# Substitutions in a helical minibinder against MreC

The target was the rod shape-determining protein MreC, from unclassified candidate division NC10.

Target sequence: MLAMNPAAGQTGSVTGTLLELIRQGKATTDRLLRENAALRAEVARLRSENAALRAGLTSRSGEALS

Starting binder sequence: PSNDELIRALDVQTDEIESAVREVDRAARAAGGSPATQRLALSQLLPLAIKHVSFAASILRKMAELNAEEEAEEEEEARRRRRRRRR

A model of the two together, with the target as the first chain:
Amino acid sequence: MLAMNPAAGQTGSVTGTLLELIRQGKATTDRLLRENAALRAEVARLRSENAALRAGLTSRSGEALS
Amino acid sequence: PSNDELIRALDVQTDEIESAVREVDRAARAAGGSPATQRLALSQLLPLAIKHVSFAASILRKMAELNAEEEAEEEEEARRRRRRRRR
Repeated sequence: MLAMNPAAGQTGSVTGTLLELIRQGKATTDRLLRENAALRAEVARLRSENAALRAGLTSRSGEALS
Repeated sequence: PSNDELIRALDVQTDEIESAVREVDRAARAAGGSPATQRLALSQLLPLAIKHVSFAASILRKMAELNAEEEAEEEEEARRRRRRRRR
């Protein structure tokens, strides 16, 4: 039966390659979705930090900023 | 749909496609690997690959739509804040 595996392995080689491509495509898509979520969370955090800094500057009034 | 829902949908579809690919491979091996059997198996594998790529693309397009919706909401809120400051 071992000799039969090399002869039948052409479909198996294509199958293995296809499974790897599917996993790579899924991993890439998953990474992009997660990176997008992380970037949007970071923007939200920076906007919150900016708002807090502006509130502090407004409370001290007389700084160069409007 | 949320990004978490998109991730789960991608996981489910990927599992379904991988299972289908393995089933085609199992059937081809059981049939003995003749040239005709190999051609049939390859003809079944190609649509599965196309289905996976098409689905992943649709997931990314939906992500882009969600981003655009959030940007539009932020622009609207920024305009409302400017109007309140005019007092």

Every structure and binding outcome described here came from computation rather than experiment.

## 1. Positions 7 and 21

The first variant changed binder isoleucine 7 to valine and valine 21 to leucine, and was predicted to bind far more loosely than the starting design, the initial reference. In the binder's first helix, Ile7 had rested against target Leu33, and Val21 against target Leu19. The variant could not be placed reliably on MreC. Both substitutions preserved hydrophobicity, suggesting that size or shape mattered at one or both sites.

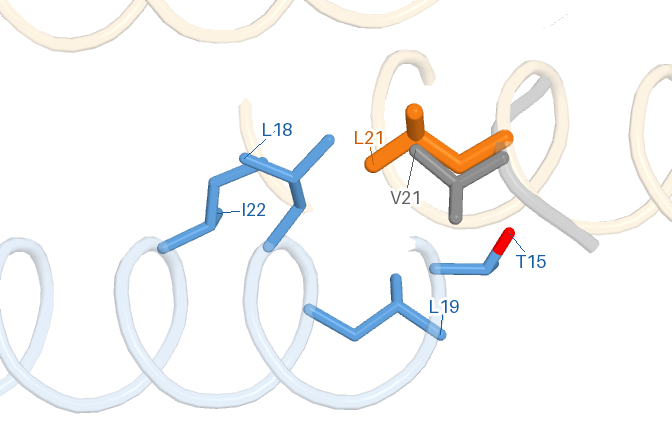
Valine 21 to leucine, with the old side chain gray, the new one orange, and target Thr15, Leu18, Leu19 and Ile22 blue. Here and below, any dashes link polar atoms that lie close in one sampled model; a bond that most other predictions lack is treated as absent in the text.

## 2. Positions 29 and 71

For arginine 29 to valine and glutamate 71 to tyrosine, the model expected binding to hold. Binder Arg29, in the first helix, had no lasting partner, while Glu71, in the second, only grazed target Arg40. Neither replacement engaged MreC, and the reference stood.

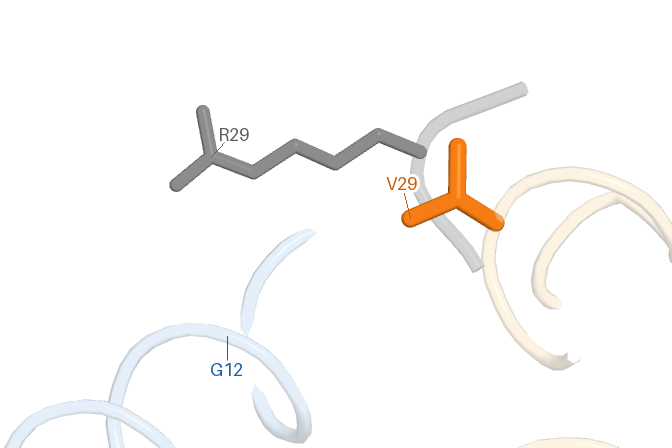
Arginine 29 to valine, with target Gly12.

## 3. Positions 11, 49 and 70

When aspartate 11 to proline, alanine 49 to threonine and glutamate 70 to threonine were introduced, predicted binding declined steeply. Binder Asp11 and Glu70 had formed salt bridges with target Lys26 and Arg40, respectively, and binder Ala49 had met target Leu18. No dependable complex emerged. Lost charge pairing, a helix-disrupting proline or crowding at position 49 could each have contributed.

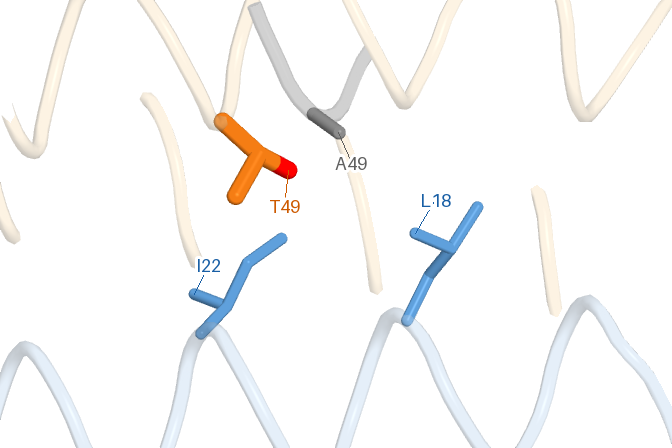
Alanine 49 to threonine, with target Leu18 and Ile22.

## 4. Positions 18, 60 and 71

The computed effect of glutamate 18 to aspartate, leucine 60 to serine and glutamate 71 to threonine on binding was strongly unfavorable. Binder Glu18 had lain against target Leu19, and binder Leu60 against target Thr29 and Leu32; position 71 was peripheral. The variant's placement was uncertain, perhaps because shorter side chains offered less nonpolar surface.

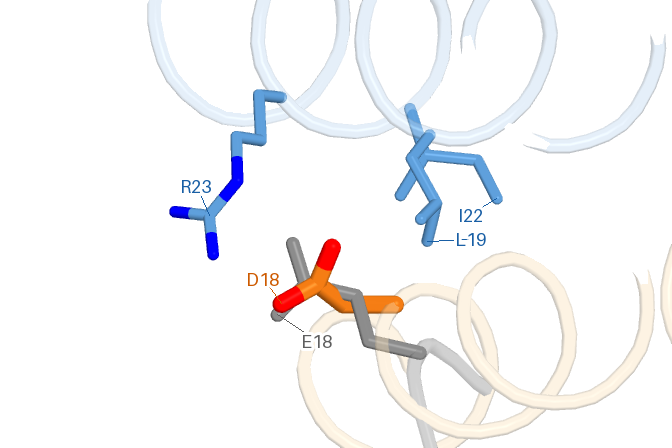
Glutamate 18 to aspartate, the variant overlaid on the earlier pose, with target Leu19, Ile22 and Arg23.

## 5. Positions 10, 21 and 38

Leucine 10 to tyrosine, valine 21 to glutamate and glutamine 38 to serine were evaluated together, giving a far looser predicted binder with no well-defined placement. Binder Leu10 had nestled among target Lys26, Thr29 and Asp30, whereas binder Gln38 merely brushed target Thr11. The tyrosine may have been too bulky, or the new charge ill-suited to target Leu19.

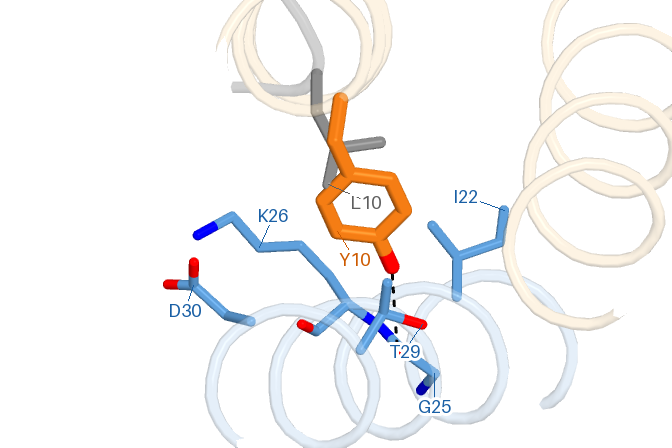
Leucine 10 to tyrosine, with target Ile22, Gly25, Lys26, Thr29 and Asp30.

## 6. Positions 3 and 29

For asparagine 3 to phenylalanine and arginine 29 to leucine, the model expected binding to fall sharply. Binder Asn3, early in the first helix, had hydrogen-bonded to the backbone of target Leu33, which a phenylalanine side chain cannot do. Position 29 had no steady contact, making phenylalanine the likelier cause, though there was no trustworthy complex to inspect. The starting design remained the reference.

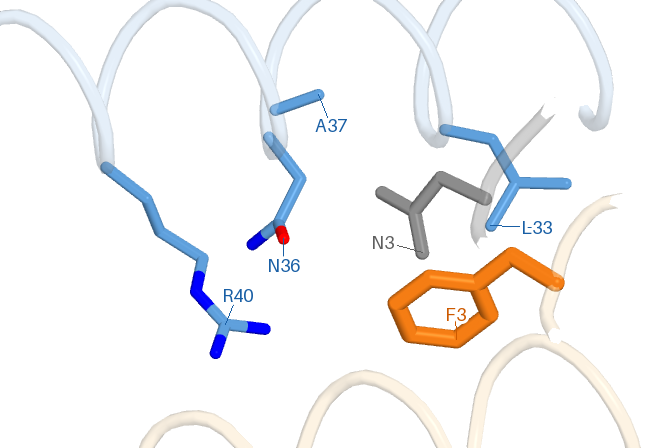
Asparagine 3 to phenylalanine, with target Leu33, Asn36, Ala37 and Arg40.

## 7. Positions 34 and 70

When serine 34 to glycine and glutamate 70 to aspartate were introduced, predicted binding improved. Binder position 34, in the connecting loop, had no steady contact before or after. The shorter Asp70 retained the salt bridge to target Arg40 and added a backbone hydrogen bond with target Arg47, while binder Leu66 settled against target Arg40. Either a closer fit or a more flexible loop might have helped. This variant became the reference.

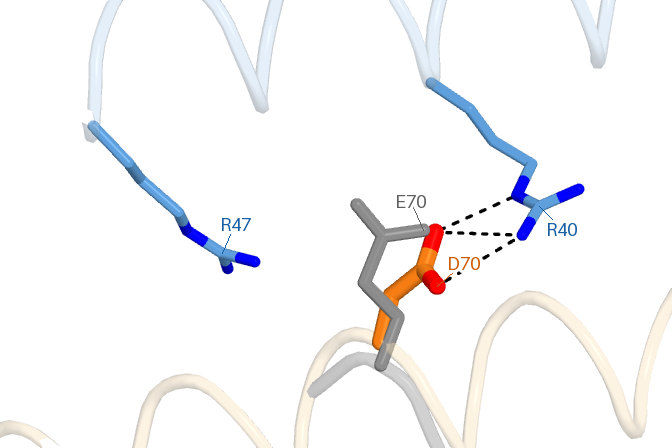
Glutamate 70 to aspartate, the old binder overlaid on the new pose, with target Arg40 and Arg47.

## 8. Positions 3, 24 and 29

The predicted effect of asparagine 3 to glutamine, valine 24 to threonine and arginine 29 to lysine on binding was unfavorable. In the new reference, binder Asn3 hydrogen-bonded to target Asn36, Arg40 and the Leu33 backbone; Gln3 kept only the contact with target Ala37. Binder His52 also lost its hydrogen bond to the backbone of target Ile22. Positions 24 and 29 did not engage MreC but could have acted indirectly.

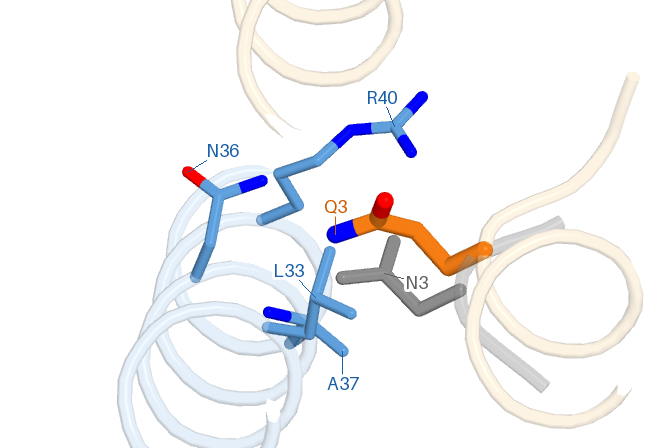
Asparagine 3 to glutamine, with target Leu33, Asn36, Ala37 and Arg40.

## 9. Positions 3 and 25

Asparagine 3 to glutamine was next evaluated with aspartate 25 to valine, and the result was a far looser predicted binder. Binder Asp25, in the first helix, had touched and hydrogen-bonded to target Thr15. Valine is branched close to the backbone and may have suited this helical site poorly, but without a reliable complex the cause stayed unresolved.

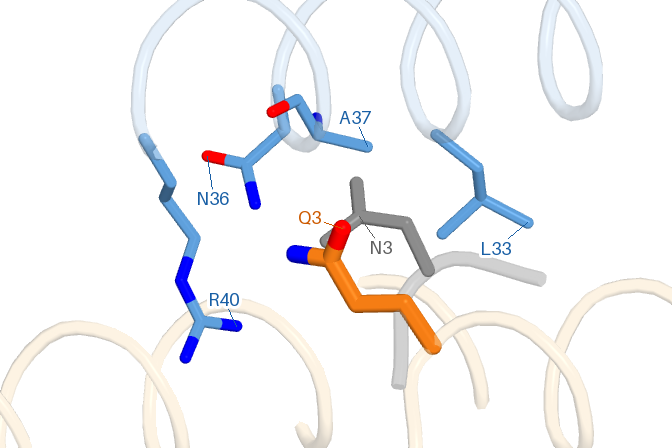
Asparagine 3 to glutamine, shown with target Leu33, Asn36, Ala37 and Arg40.

## 10. Positions 7 and 56

For isoleucine 7 to glutamine and alanine 56 to valine, the model expected binding to rise. Binder Ile7 had leaned on target Leu33 and Arg34. Gln7 kept the leucine contact and hydrogen-bonded to target Asp30, plausibly suiting a site where nonpolar and charged surfaces meet. Binder Val56, like the alanine, only skimmed target Thr29.

Nearby in the second helix, Met63 gained contact with target Leu32 as binder Leu60 drew away from it. The substitutions' contributions could not be separated, and both passed into the reference.

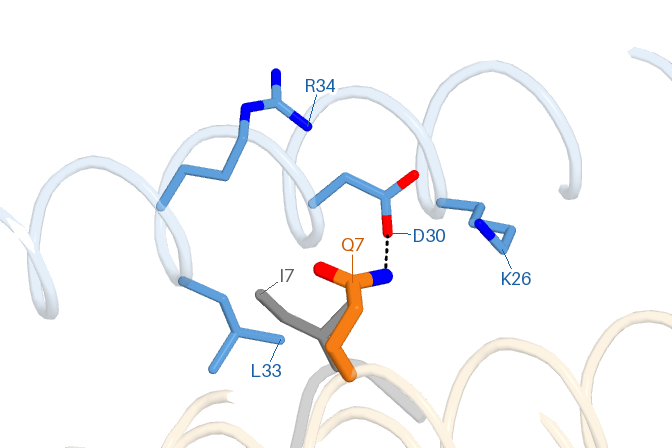
Isoleucine 7 to glutamine, with target Lys26, Asp30, Leu33 and Arg34.

## 11. Positions 29 and 60

When arginine 29 to serine and leucine 60 to methionine were introduced, predicted binding held steady. The binder's flexible Met60 restored packing against target Thr29 and Leu32, while the serine gave up only a glancing contact with target Gly12. The added packing brought no clear benefit, and the reference was kept.

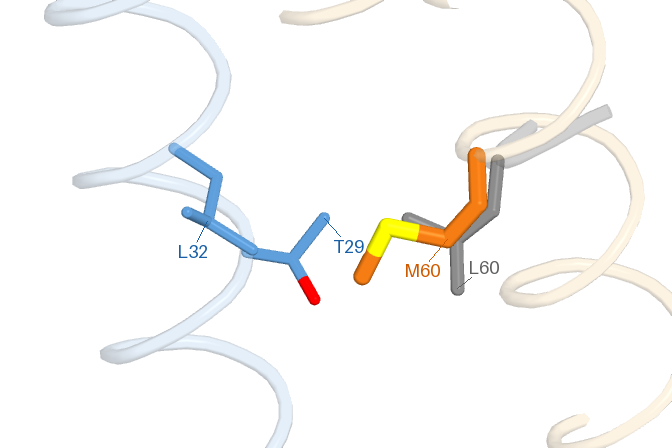
Leucine 60 to methionine, with target Thr29 and Leu32.

## 12. Positions 6, 22 and 34

The modelled effect of leucine 6 to glycine, arginine 22 to phenylalanine and glycine 34 to glutamate on binding was unfavorable. Binder Gly6 lost most of the contact with target Leu33 and may have loosened the first helix. Binder Phe22 still met target Leu19 and removed a positive charge near target Arg23, but any benefit was apparently outweighed. The loop glutamate found no partner.

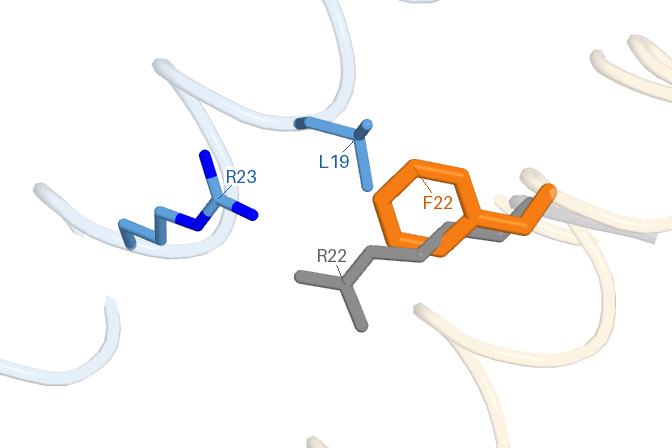
Arginine 22 to phenylalanine, with target Leu19 and Arg23.

## 13. Positions 67 and 81

Asparagine 67 to arginine and arginine 81 to isoleucine, both in the second helix, gave a looser predicted binder. Binder Asn67 had hydrogen-bonded to target Asn36, whereas the longer arginine only grazed target Asn36 and Leu39. That loss may have dominated, even though binder Ile81 removed a like charge near target Arg54 and binder Glu73 gained a salt bridge to target Arg47.

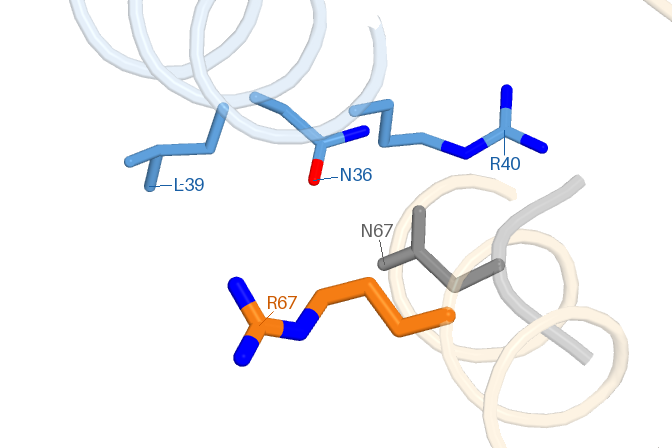
Asparagine 67 to arginine, with target Asn36, Leu39 and Arg40.

## 14. Positions 25, 52 and 74

For aspartate 25 to phenylalanine, histidine 52 to phenylalanine and glutamate 74 to alanine, the model expected binding to rise. Binder Phe25 covered target Thr11, Gly12 and Thr15, where aspartate had reached only the last. In the second helix, Phe52 kept contact with target Ile22 and extended to target Gly25. Glycines leave shallow hollows on a helix, which the rings plausibly filled.

Binder Ala74 still touched target Arg47 but gave up the salt bridge. All three substitutions entered the reference, with none tested alone.

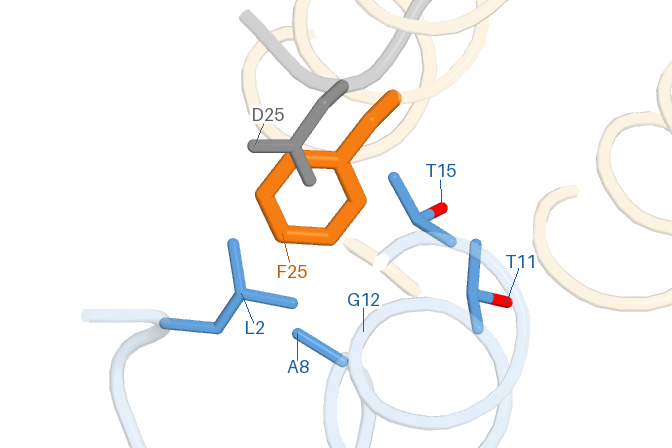
Aspartate 25 to phenylalanine, with target Leu2, Ala8, Thr11, Gly12 and Thr15.

## 15. Positions 6, 45 and 66

When leucine 6 to valine, leucine 45 to methionine and leucine 66 to tyrosine were introduced, predicted binding declined. Binder Val6 and Tyr66 kept their respective partners, target Leu33 and Arg40, but position 45 shifted from target Leu18 to the more polar Thr15. Binder Asn3 also lost its hydrogen bonds to MreC, suggesting that altered packing had disturbed the wider interface.

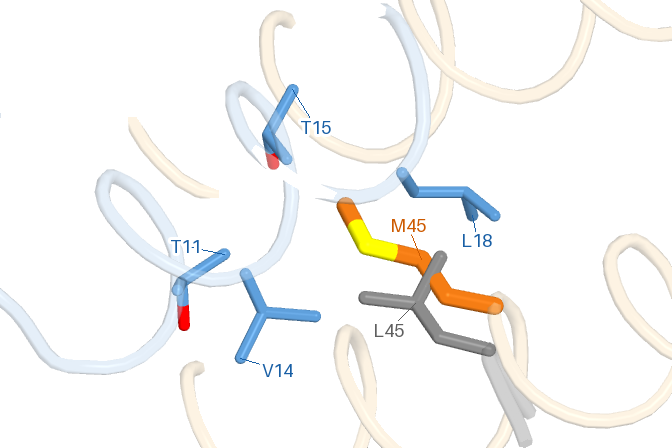
Leucine 45 to methionine, with target Thr11, Val14, Thr15 and Leu18.

## 16. Positions 3, 55 and 84

The predicted effect of asparagine 3 to glutamine, phenylalanine 55 to leucine and arginine 84 to histidine on binding was essentially null. Binder Gln3 still touched target Ala37 and bonded to the target Leu33 backbone, though no longer to target Asn36 or Arg40. Neither second-helix position engaged MreC, and the reference stood.

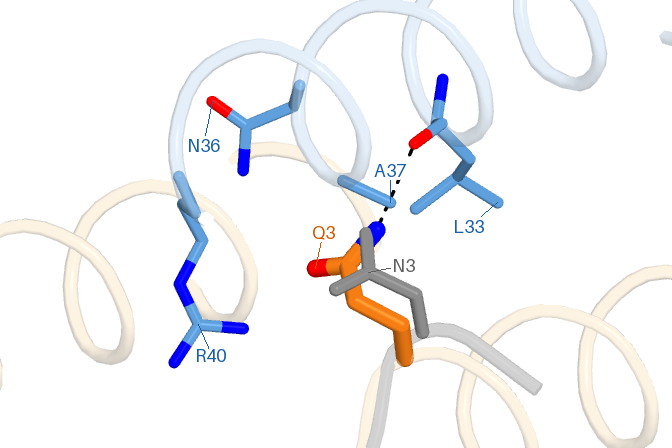
Asparagine 3 to glutamine, beside target Leu33, Asn36, Ala37 and Arg40.

## 17. Positions 3 and 29

Asparagine 3 to glutamine and arginine 29 to lysine produced a binder predicted to be about as tight as the reference, which was retained. Binder Gln3 again bonded to the backbone of target Leu33, and the lysine scarcely reached target Asn5. This pointed to valine 24 to threonine as the liability in variant 8, although the reference had since changed.

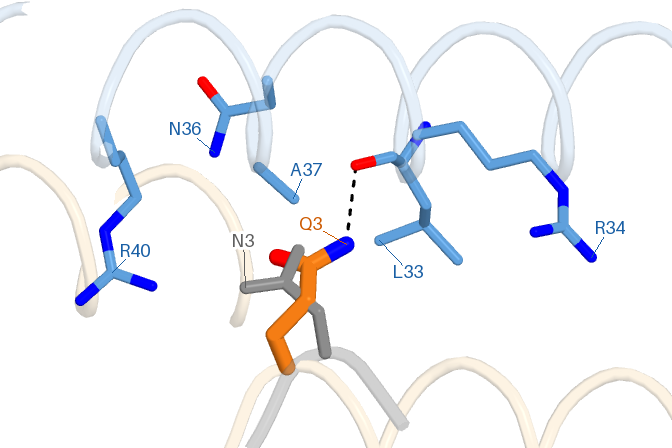
Asparagine 3 to glutamine, with target Leu33, Arg34, Asn36, Ala37 and Arg40.

## 18. Positions 3, 40 and 76

For asparagine 3 to glutamine, leucine 40 to serine and glutamate 76 to arginine, the model expected binding to hold. The glutamine kept the backbone bond to target Leu33, and binder positions 40 and 76, in the second helix, stayed outside the interface. Binder Met63 lost contact with target Leu32 at no evident cost. The reference was unchanged.

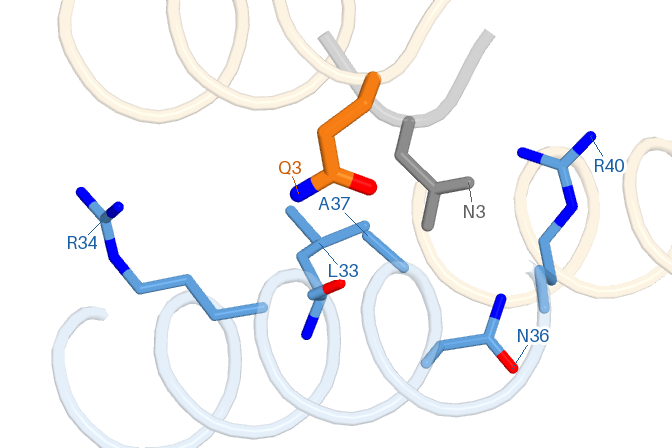
Asparagine 3 to glutamine, shown with target Leu33, Arg34, Asn36, Ala37 and Arg40.

## 19. Positions 3, 27 and 29

When asparagine 3 to glutamine, alanine 27 to arginine and arginine 29 to lysine were introduced, predicted binding held steady. Binder Gln3 behaved as in the preceding variant, and first-helix positions 27 and 29 had no lasting partners before or after. These substitutions were not carried forward.

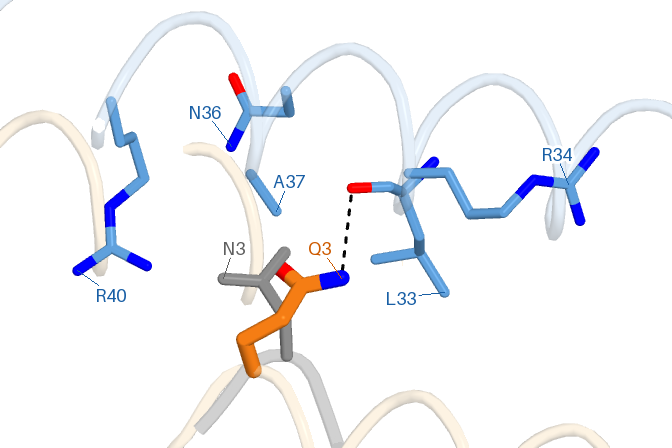
Asparagine 3 to glutamine, beside target Leu33, Arg34, Asn36, Ala37 and Arg40.

## The resulting design

Variant 14 was the best overall, with a confidently modelled interface and far better predicted binding than the start. It carried isoleucine 7 to glutamine, aspartate 25 to phenylalanine, serine 34 to glycine, histidine 52 to phenylalanine, alanine 56 to valine, glutamate 70 to aspartate and glutamate 74 to alanine.

Final binder sequence: PSNDELQRALDVQTDEIESAVREVFRAARAAGGGPATQRLALSQLLPLAIKFVSFVASILRKMAELNAEDEAEAEEEARRRRRRRRR

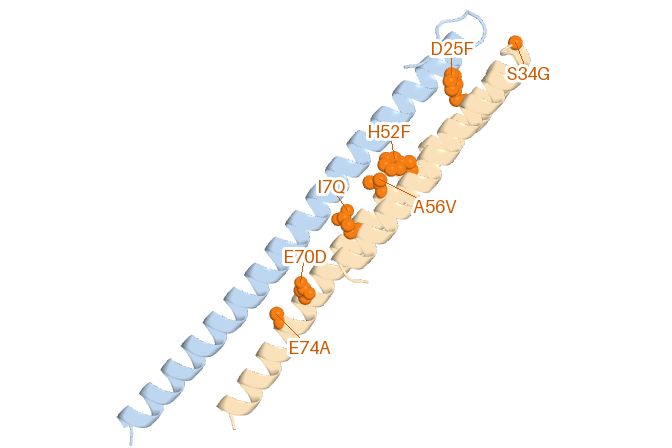
The whole final complex, with the target pale blue, the binder pale orange and side chains differing from the start as orange spheres.

## What the predictions favored

The predictions favored a long, mostly nonpolar face spanning both binder helices. Binder Val21, Leu42, Leu45 and Ala49 covered the patch formed by target Val14, Leu18 and Leu19, while binder Leu6, Leu10, Ile59 and Met63 covered target Thr29, Leu32 and Leu33. Phenylalanines at binder positions 25 and 52, facing target glycines, were favored as part of one combination.

Polar sites suited matched partners: binder Gln7 with target Asp30, binder Asp11 with target Lys26, binder Asn67 with target Asn36, and binder Asp70 with target Arg40. Binder position 3 suited an amide able to reach the target Leu33 backbone, and in the final background glutamine served about as well as asparagine.

The changes to avoid were inferred from combined substitutions, so each remained only a suspect. In the binder, they included proline or glycine within the first helix, aromatic rings at positions 3 and 10, leucine or glutamate at 21, threonine at 24, valine at 25, serine at 60 and arginine at 67. Even conservative exchanges on the packing face accompanied losses in predicted binding, whereas positions away from the interface often tolerated quite different side chains.